# A nanobody against a DinB family protein, mutation by mutation

A methionine in a loop of the target, a DinB family protein, lay where the nanobody's CDR2 and CDR3 converged, with side chains from both resting against it. Every structure and outcome described here was computed, and nothing was measured at the bench.

Target sequence: MNRPGAVGALLDIYEQAITDLQNVIQTIPDNVLTDIIDEKTTNEDCKSIQAILSHVVSAGYSYAISIHNGKGHVMERPNRIFHVTIAEYLNDLTNVFLFTENVFREIKDDELEQYDDSLKIKTGWGQLYDIEQLTEHAIVHILRHKRQIEKIKSGKLN

Starting nanobody: QVQLVESGGGLVQTGDSLRLSCAASGRTSSIYSMGWFRQAPGKERELVAAILWSTGIKYYADFAKGRFTISRDNAKNMLYLRMSSLKPEDTAVYYCAAATRPSVFFKVEDFDYWGQGTQVTVSS

Structure prediction before any mutation:
Amino acid sequence: MNRPGAVGALLDIYEQAITDLQNVIQTIPDNVLTDIIDEKTTNEDCKSIQAILSHVVSAGYSYAISIHNGKGHVMERPNRIFHVTIAEYLNDLTNVFLFTENVFREIKDDELEQYDDSLKIKTGWGQLYDIEQLTEHAIVHILRHKRQIEKIKSGKLN
Amino acid sequence: QVQLVESGGGLVQTGDSLRLSCAASGRTSSIYSMGWFRQAPGKERELVAAILWSTGIKYYADFAKGRFTISRDNAKNMLYLRMSSLKPEDTAVYYCAAATRPSVFFKVEDFDYWGQGTQVTVSS
């Protein structure tokens, strides 16, 4: 689907990134999800494929909610959900994209960039982003974790 | 085809707390989100709070933040609204509603199914 404008282009790229991640994970057996990949990491988000995917889904909702609340809405971030099946993660990835697409229904192309720091979105890690920067971050975040899971697949799957 | 039945309304005094309940039945697997709306005499129906059913993501009207808490029990198909620090201006019929399509704005027209409402009256 070719959505119009700069908002449309970002959504098309995000949708493709989600689809690419779904294609990578759809072949992973459910019983591999909880296997501990790196017991020495302090990053709970990277200890297993389950942890990575739960983090990706939770982060995706948080980015979209930050944009939505920047428009004056009052929406709370979800608690992280850990699934025991790949099918549930495929569904979650579809749903976080649909949620994001709905958030963007009120966002115009000329709202993507913001140069006034007082009008930017304060991220959970303390940086100030405009909507375009946060959306680009969200897309790259999917692609980075896709790459991480591809490496795990090539090194660990029977 | 979703059926919604509210309960827990009544007459209370300013400053009281009240919990509304809504039982959902029928094709509840189709529910994307549920919400509470209210309508005071002579006024338009307005959103109080909404919750996305699978994720538990909550959305509040400005007047509700800090005083009202929406919650759900997916196993029992129950939606709740805990209201505290009630004021006479909270007097209204409160409606439970369910949407089967995605929305993040929670307008009245986004909701496909409605309960019959439960009266909340807050005396001064």
């Amino acid at each position: 689907m070719n959505r119009p404008g700069a908002v449309g282009a970002l959504l098309d790229i995000y949708e493709q990134a989600i689809t690419d991640l779904q294609n990578v994970i759809q072949t992973i057996p459910d019983n591999v999800l909880t296997d501990i990949i790196d017991e020495k990491t302090t990053n709970e988000d990277c200890k297993s494929i389950q942890a990575i995917l739960s983090h990706v889904v939770s982060a995706g909702y948080s980015y979209a909610i930050s944009i939505h609340n920047g428009k004056g809405h009052v929406m709370e971030r979800p608690n992280r959900i850990f699934h025991v099946t790949i099918a549930e993660y495929l569904n979650d990835l579809t749903n976080v994209f649909l949620f994001t697409e709905n958030v963007f229904r009120e966002i115009k192309d000329d709202e993507l960039e913001q140069y006034d720091d007082s009008l930017k979105i304060k991220t959970g890690w303390g940086q100030l982003y405009d909507i375009e920067q946060l959306t680009e971050h969200a897309i790259v975040h999917i692609l980075r974790h896709k790459r991480q899971i591809e490496k795990i697949k090539s090194g660990k799957l029977n | 085809q979703v059926q919604l039945v509210e309960s827990g309304g009544g007459l209370v005094q300013t400053g009281d707390s009240l919990r509304l309940s809504c039982a959902a039945s029928g094709r509840t697997s189709s529910i994307y989100s549920m919400g509470w709306f209210r309508q005071a005499p002579g006024k338009e129906r307005e959103l109080v709070a909404a919750i996305l059913w699978s994720t538990g993501i909550k959305y509040y009207a400005d007047f509700a933040k800090g005083r009202f808490t929406i919650s759900r029990d997916n196993a029992k198909n129950m939606l709740y609204l805990r209201m505290s620090s009630l004021k006479p201006e909270d007097t209204a019929v409160y409606y439970c509603a369910a949407a089967t399509r995605p929305s993040v704005f929670f307008k009245v027209e986004d909701f496909d199914y409605w309960g019959q409402g439960t009266q909340v009256t807050v005396s001064s």

Numbering is sequential along each chain, with no antibody scheme applied. The methionine was M75, and the binder met it with I57, Y59 and F106. Beside it, binder K58 and Y60 formed backbone hydrogen bonds with target E76 and V74, while binder V104 and F105 leaned on the target's helices. This design was the initial running best.

## V104L

V104L, in CDR3, was predicted to be strongly deleterious. The valine had nestled among target H68, F99, N102 and V103, its backbone hydrogen-bonded to H68. With leucine, the nanobody could not be placed reliably. Leucine is also hydrophobic but reaches farther and branches later, so the difficulty was probably shape.

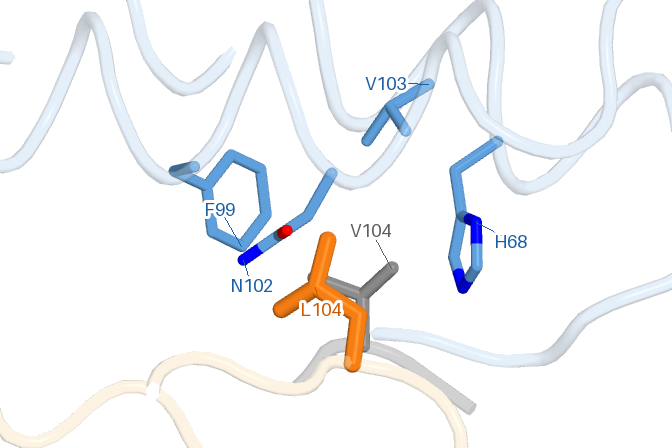
V104L is shown with the old side chain in gray, the new one in orange, and target H68, F99, N102 and V103 in blue. These views use one predicted model apiece and draw its polar contacts as dashes; only those that persist from model to model count as bonds in the text.

## L52F

The prediction for L52F, in CDR2, was deleterious. Phenylalanine kept leucine's contact with target F99 and added M75, but binder Y59 lost its hold on target H73, and binder Y60 its backbone bond to V74. The larger ring may have nudged these neighbours off the target loop.

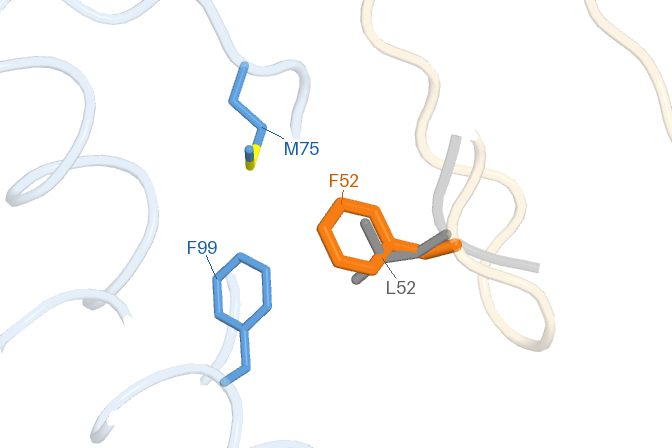
L52F is shown beside target M75 and F99.

## I57Y, P102H and F105N

Together, I57Y in CDR2 and P102H and F105N in CDR3 were predicted to be highly deleterious. I57 had lain against target Y61, I65, M75 and P78, and F105 against target H68, H73, R105 and E106, while P102 only grazed target N102. No dependable complex emerged, and the blame could not be assigned to any one mutation.

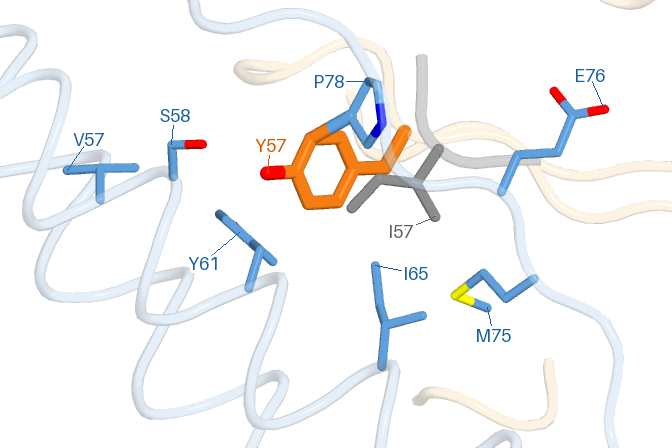
I57Y appears with target residues including Y61, I65, M75 and P78.

## I57W, Y59T and S103N

A strongly deleterious effect was predicted for I57W and Y59T in CDR2 with S103N in CDR3. Y59 had hydrogen-bonded to target H73 and touched M75, whereas S103 had no lasting partner. The mutant's placement was uncertain, so crowding at 57 and loss of the ring at 59 remained only plausible suspects.

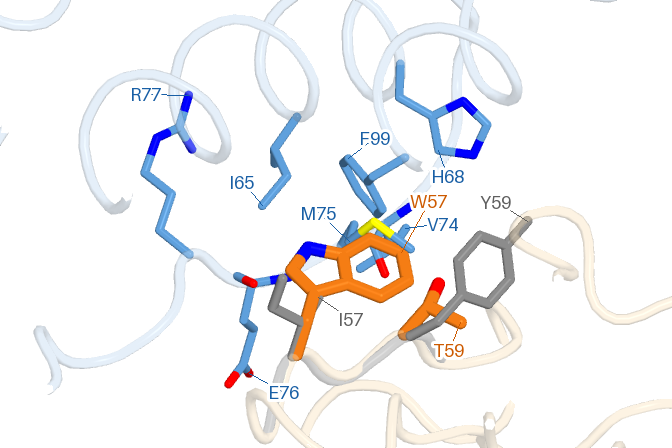
I57W and Y59T are overlaid on the earlier design's pose, near target I65, H68, V74 and M75.

## V104N

V104N was predicted to be severely deleterious. No convincing binding arrangement remained. Asparagine is close to valine in size, but its amide is costly to bury beside target F99 and V103. Taken with the leucine result, this suggested a need for a side chain both compact and nonpolar.

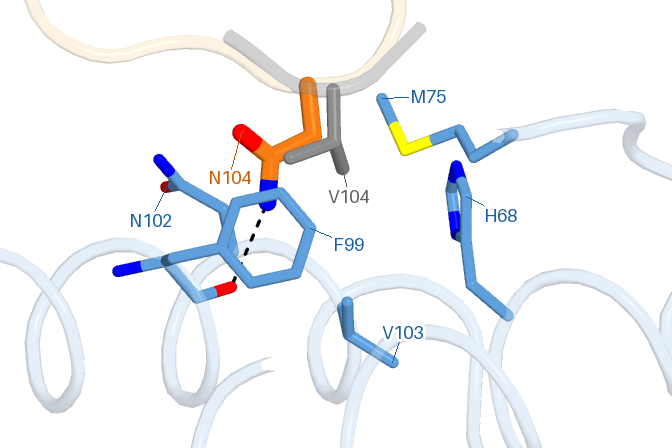
V104N is drawn among target H68, M75, F99, N102 and V103.

## I57L

On its own, I57L was predicted to be strongly deleterious. Leucine merely moves a methyl branch, yet the model no longer settled on a trustworthy complex. The hydrophobic patch formed by target Y61, I65, M75 and P78 seemed sensitive to exact shape.

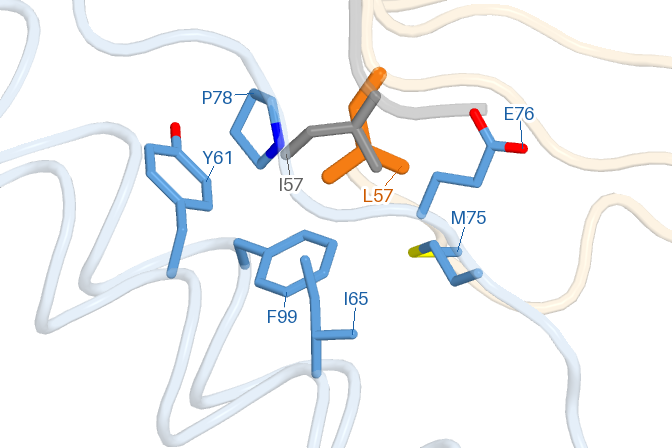
I57L is shown with target Y61, I65, M75, P78 and F99.

## F105H

For F105H, the predicted effect was highly deleterious. Phenylalanine had spanned target H68, H73, R105 and E106, and with histidine the nanobody's position became doubtful. A smaller, more polar ring presumably covered that surface less well.

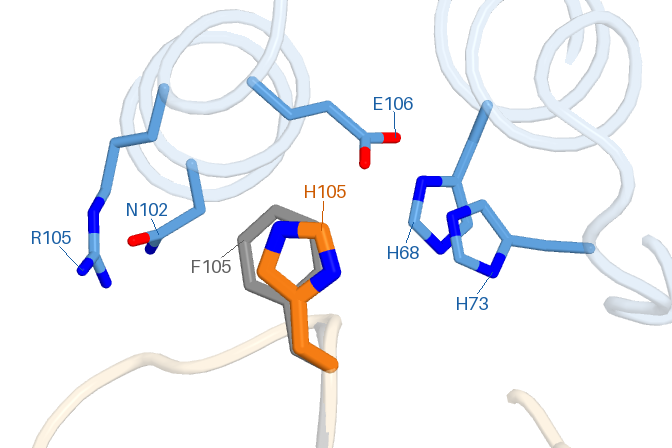
F105H appears beside target H68, H73, R105 and E106.

## K58F

K58F, in CDR2, was predicted to be strongly deleterious. The backbone bond to target E76 survived and the ring lay against that glutamate, but binder Y60 lost its backbone bond to V74. Disturbed pairing with the loop may have contributed, as may removing a positive charge near an acidic residue.

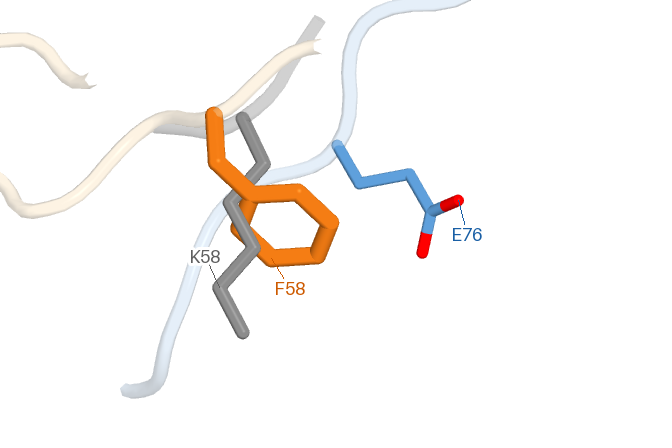
K58F is shown next to target E76.

## T55R

T55R, in CDR2, was predicted to be beneficial. Threonine had touched only target Y61. Arginine kept that contact, extended to I81 and formed a salt bridge with D92. Its long stem and charged tip appeared well suited to a hydrophobic surface with an aspartate beyond it. This mutant became the running best.

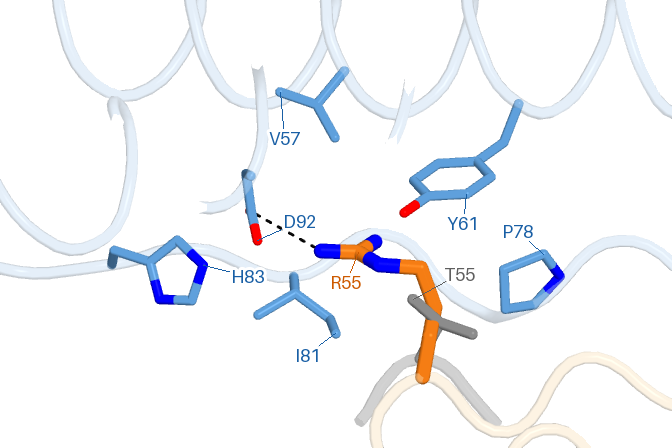
T55R is drawn with target residues including Y61, I81 and D92.

## S54K

A beneficial effect was predicted for S54K, next door in CDR2. Neither serine nor lysine held a steady contact with the target, so the contacts did not explain the gain. K54 was carried forward alongside R55.

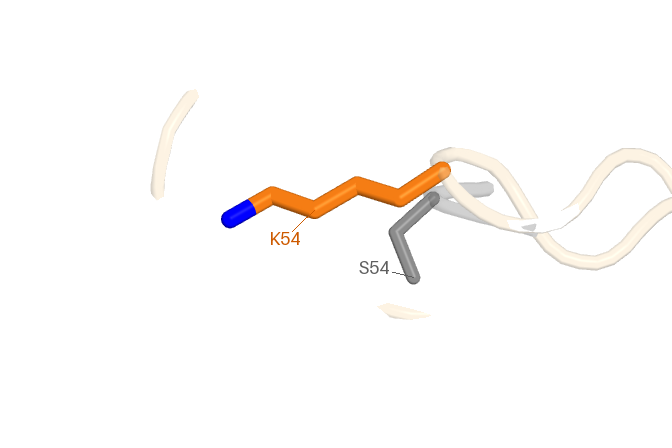
S54K is shown with no target residue near enough to draw.

## I57F

I57F was predicted to be severely deleterious. In the running best, the isoleucine touched target F99 as well as Y61, I65, M75 and P78. Phenylalanine left no credible docking arrangement, perhaps because a flat, rigid ring could not follow the same contours.

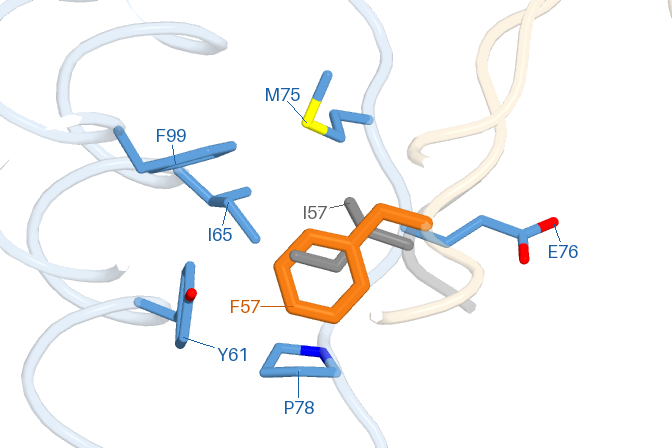
I57F appears among target Y61, I65, M75, P78 and F99.

## I57W

As a single mutation, I57W was predicted to be strongly deleterious. Isoleucine's fit against the patch gave way to an unreliable complex, probably through excess bulk. Tryptophan thus did harm without the mutations that had accompanied it earlier.

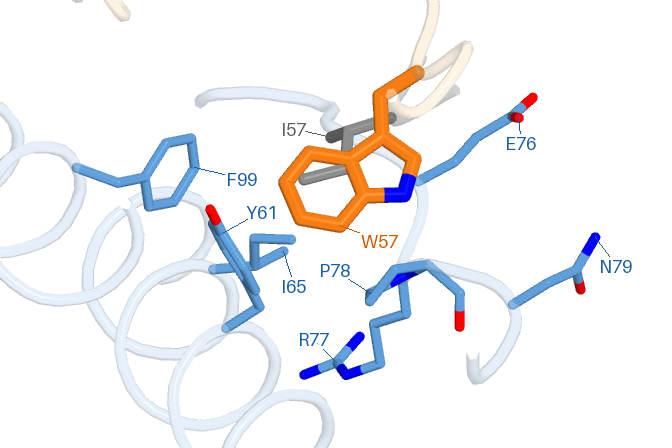
I57W is shown near target Y61, I65, P78 and F99.

## I57V

The prediction for I57V was highly deleterious. Valine retained target I65, M75 and P78 but lost Y61 and F99, and a new contact between binder V104 and M75 did not compensate. Valine branches as isoleucine does but is a carbon shorter, so reach apparently mattered too.

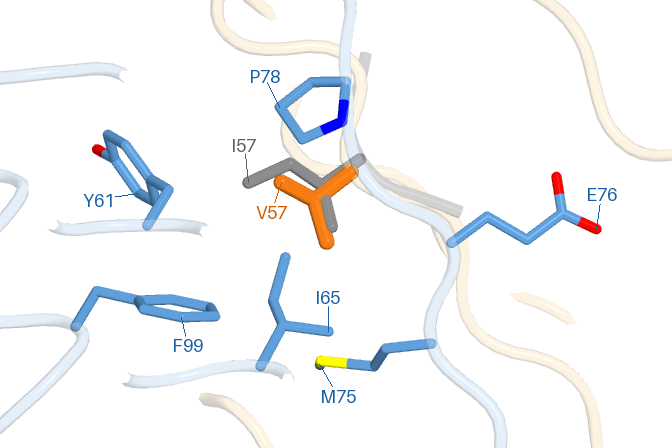
I57V is drawn with target Y61, I65, M75, P78 and F99.

## R55T, K58T and P102F

The mutant combining R55T, K58T and P102F was predicted to be strongly deleterious. It gave up the arginine that paired with target D92, the lysine that now lay along E76 and the proline that now touched L98, and it could not be positioned with confidence. Reversing T55R probably cost something, but the individual effects were not separable.

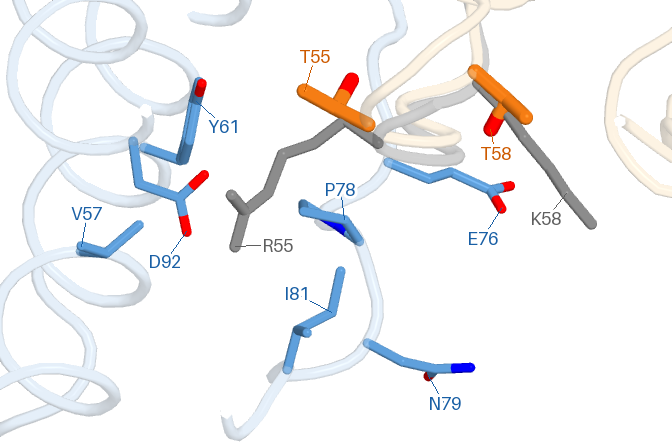
R55T and K58T appear with target residues including Y61, E76, I81 and D92.

## S33A, P102L and D110E

S33A in CDR1, with P102L and D110E in CDR3, was predicted to be beneficial. Leucine preserved proline's contact with target L98 and added packing against target N102, while positions 33 and 110 had no persistent target contact before or after. Better coverage of the helix was one possible reason, though no mutant isolated it. All three mutations entered the running best.

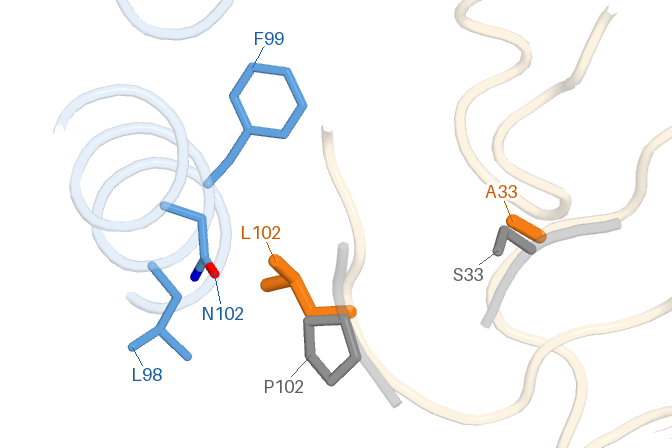
P102L and S33A are shown with target L98, F99 and N102.

## I57L in the updated design

In this background, I57L was predicted to be deleterious. This time a complex could be modelled, in which leucine kept target Y61, I65 and P78 but exchanged M75 for F99. That shift again suggested that isoleucine's particular shape fitted the patch better.

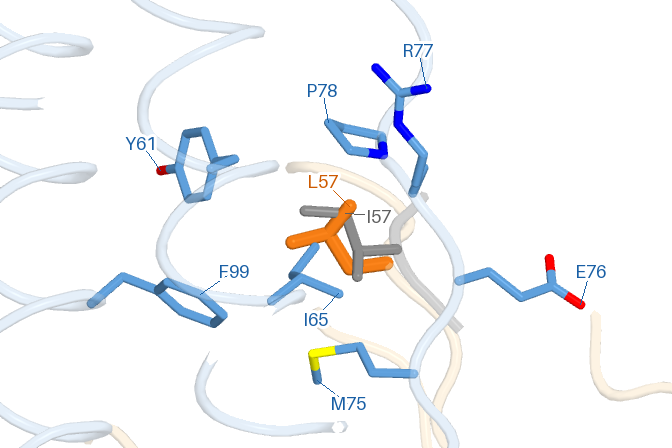
I57L is drawn among target Y61, I65, M75, P78 and F99.

## K58H

K58H was predicted to be severely deleterious. Histidine kept both the backbone bond and the packing with target E76, so the contacts offered no explanation. Like phenylalanine and threonine, however, a mostly uncharged histidine would forfeit lysine's attraction to the glutamate.

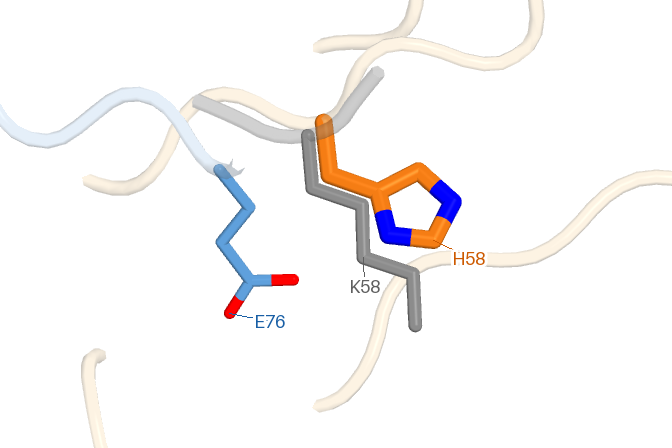
K58H appears beside target E76.

## K54V

K54V was predicted to be roughly neutral. Lysine and valine each only brushed target I81, and their similar showing hinted that the earlier gain here did not require a positive charge. The running best kept K54.

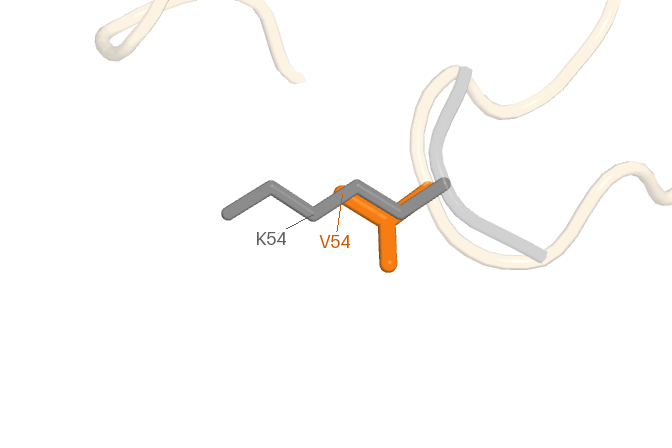
K54V is shown without target residues, none being close enough to draw.

## The design with S33A, S54K, T55R, P102L and D110E

The best design overall carried these five mutations. It was predicted to be far better than the starting nanobody, and its interface was modelled with confidence.

Final sequence: QVQLVESGGGLVQTGDSLRLSCAASGRTSSIYAMGWFRQAPGKERELVAAILWKRGIKYYADFAKGRFTISRDNAKNMLYLRMSSLKPEDTAVYYCAAATRLSVFFKVEEFDYWGQGTQVTVSS

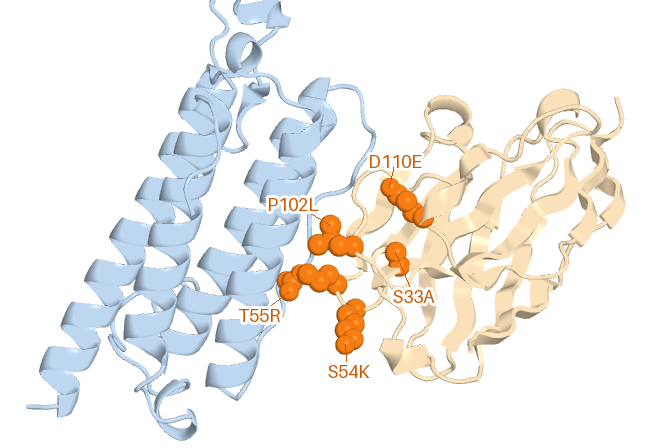
The whole final complex is shown with the target in pale blue, the binder in pale orange and the side chains that differ from the start as orange spheres.

## What this target wanted from a binder

The predictions favored a closely fitted hydrophobic core. That meant isoleucine at binder position 57 against target Y61, I65, M75 and P78, a compact valine at 104 between target H68 and F99, and phenylalanine at 105 across target H68, H73 and E106. Along the target loop from H73 to E76, they favored keeping the hydrogen bonds of binder residues 58 to 60, with lysine at 58.

Around that core, the predictions preferred a long, positive arginine at 55 that reached target I81 and D92. Leucine at binder position 102 was favored in company with A33 and E110, and position 54 accepted lysine or valine.

The changes to avoid, by these predictions, were a larger, shorter or differently branched side chain at 57, a longer or polar one at 104, a smaller polar one at 105, and an aromatic ring at 52 or 58.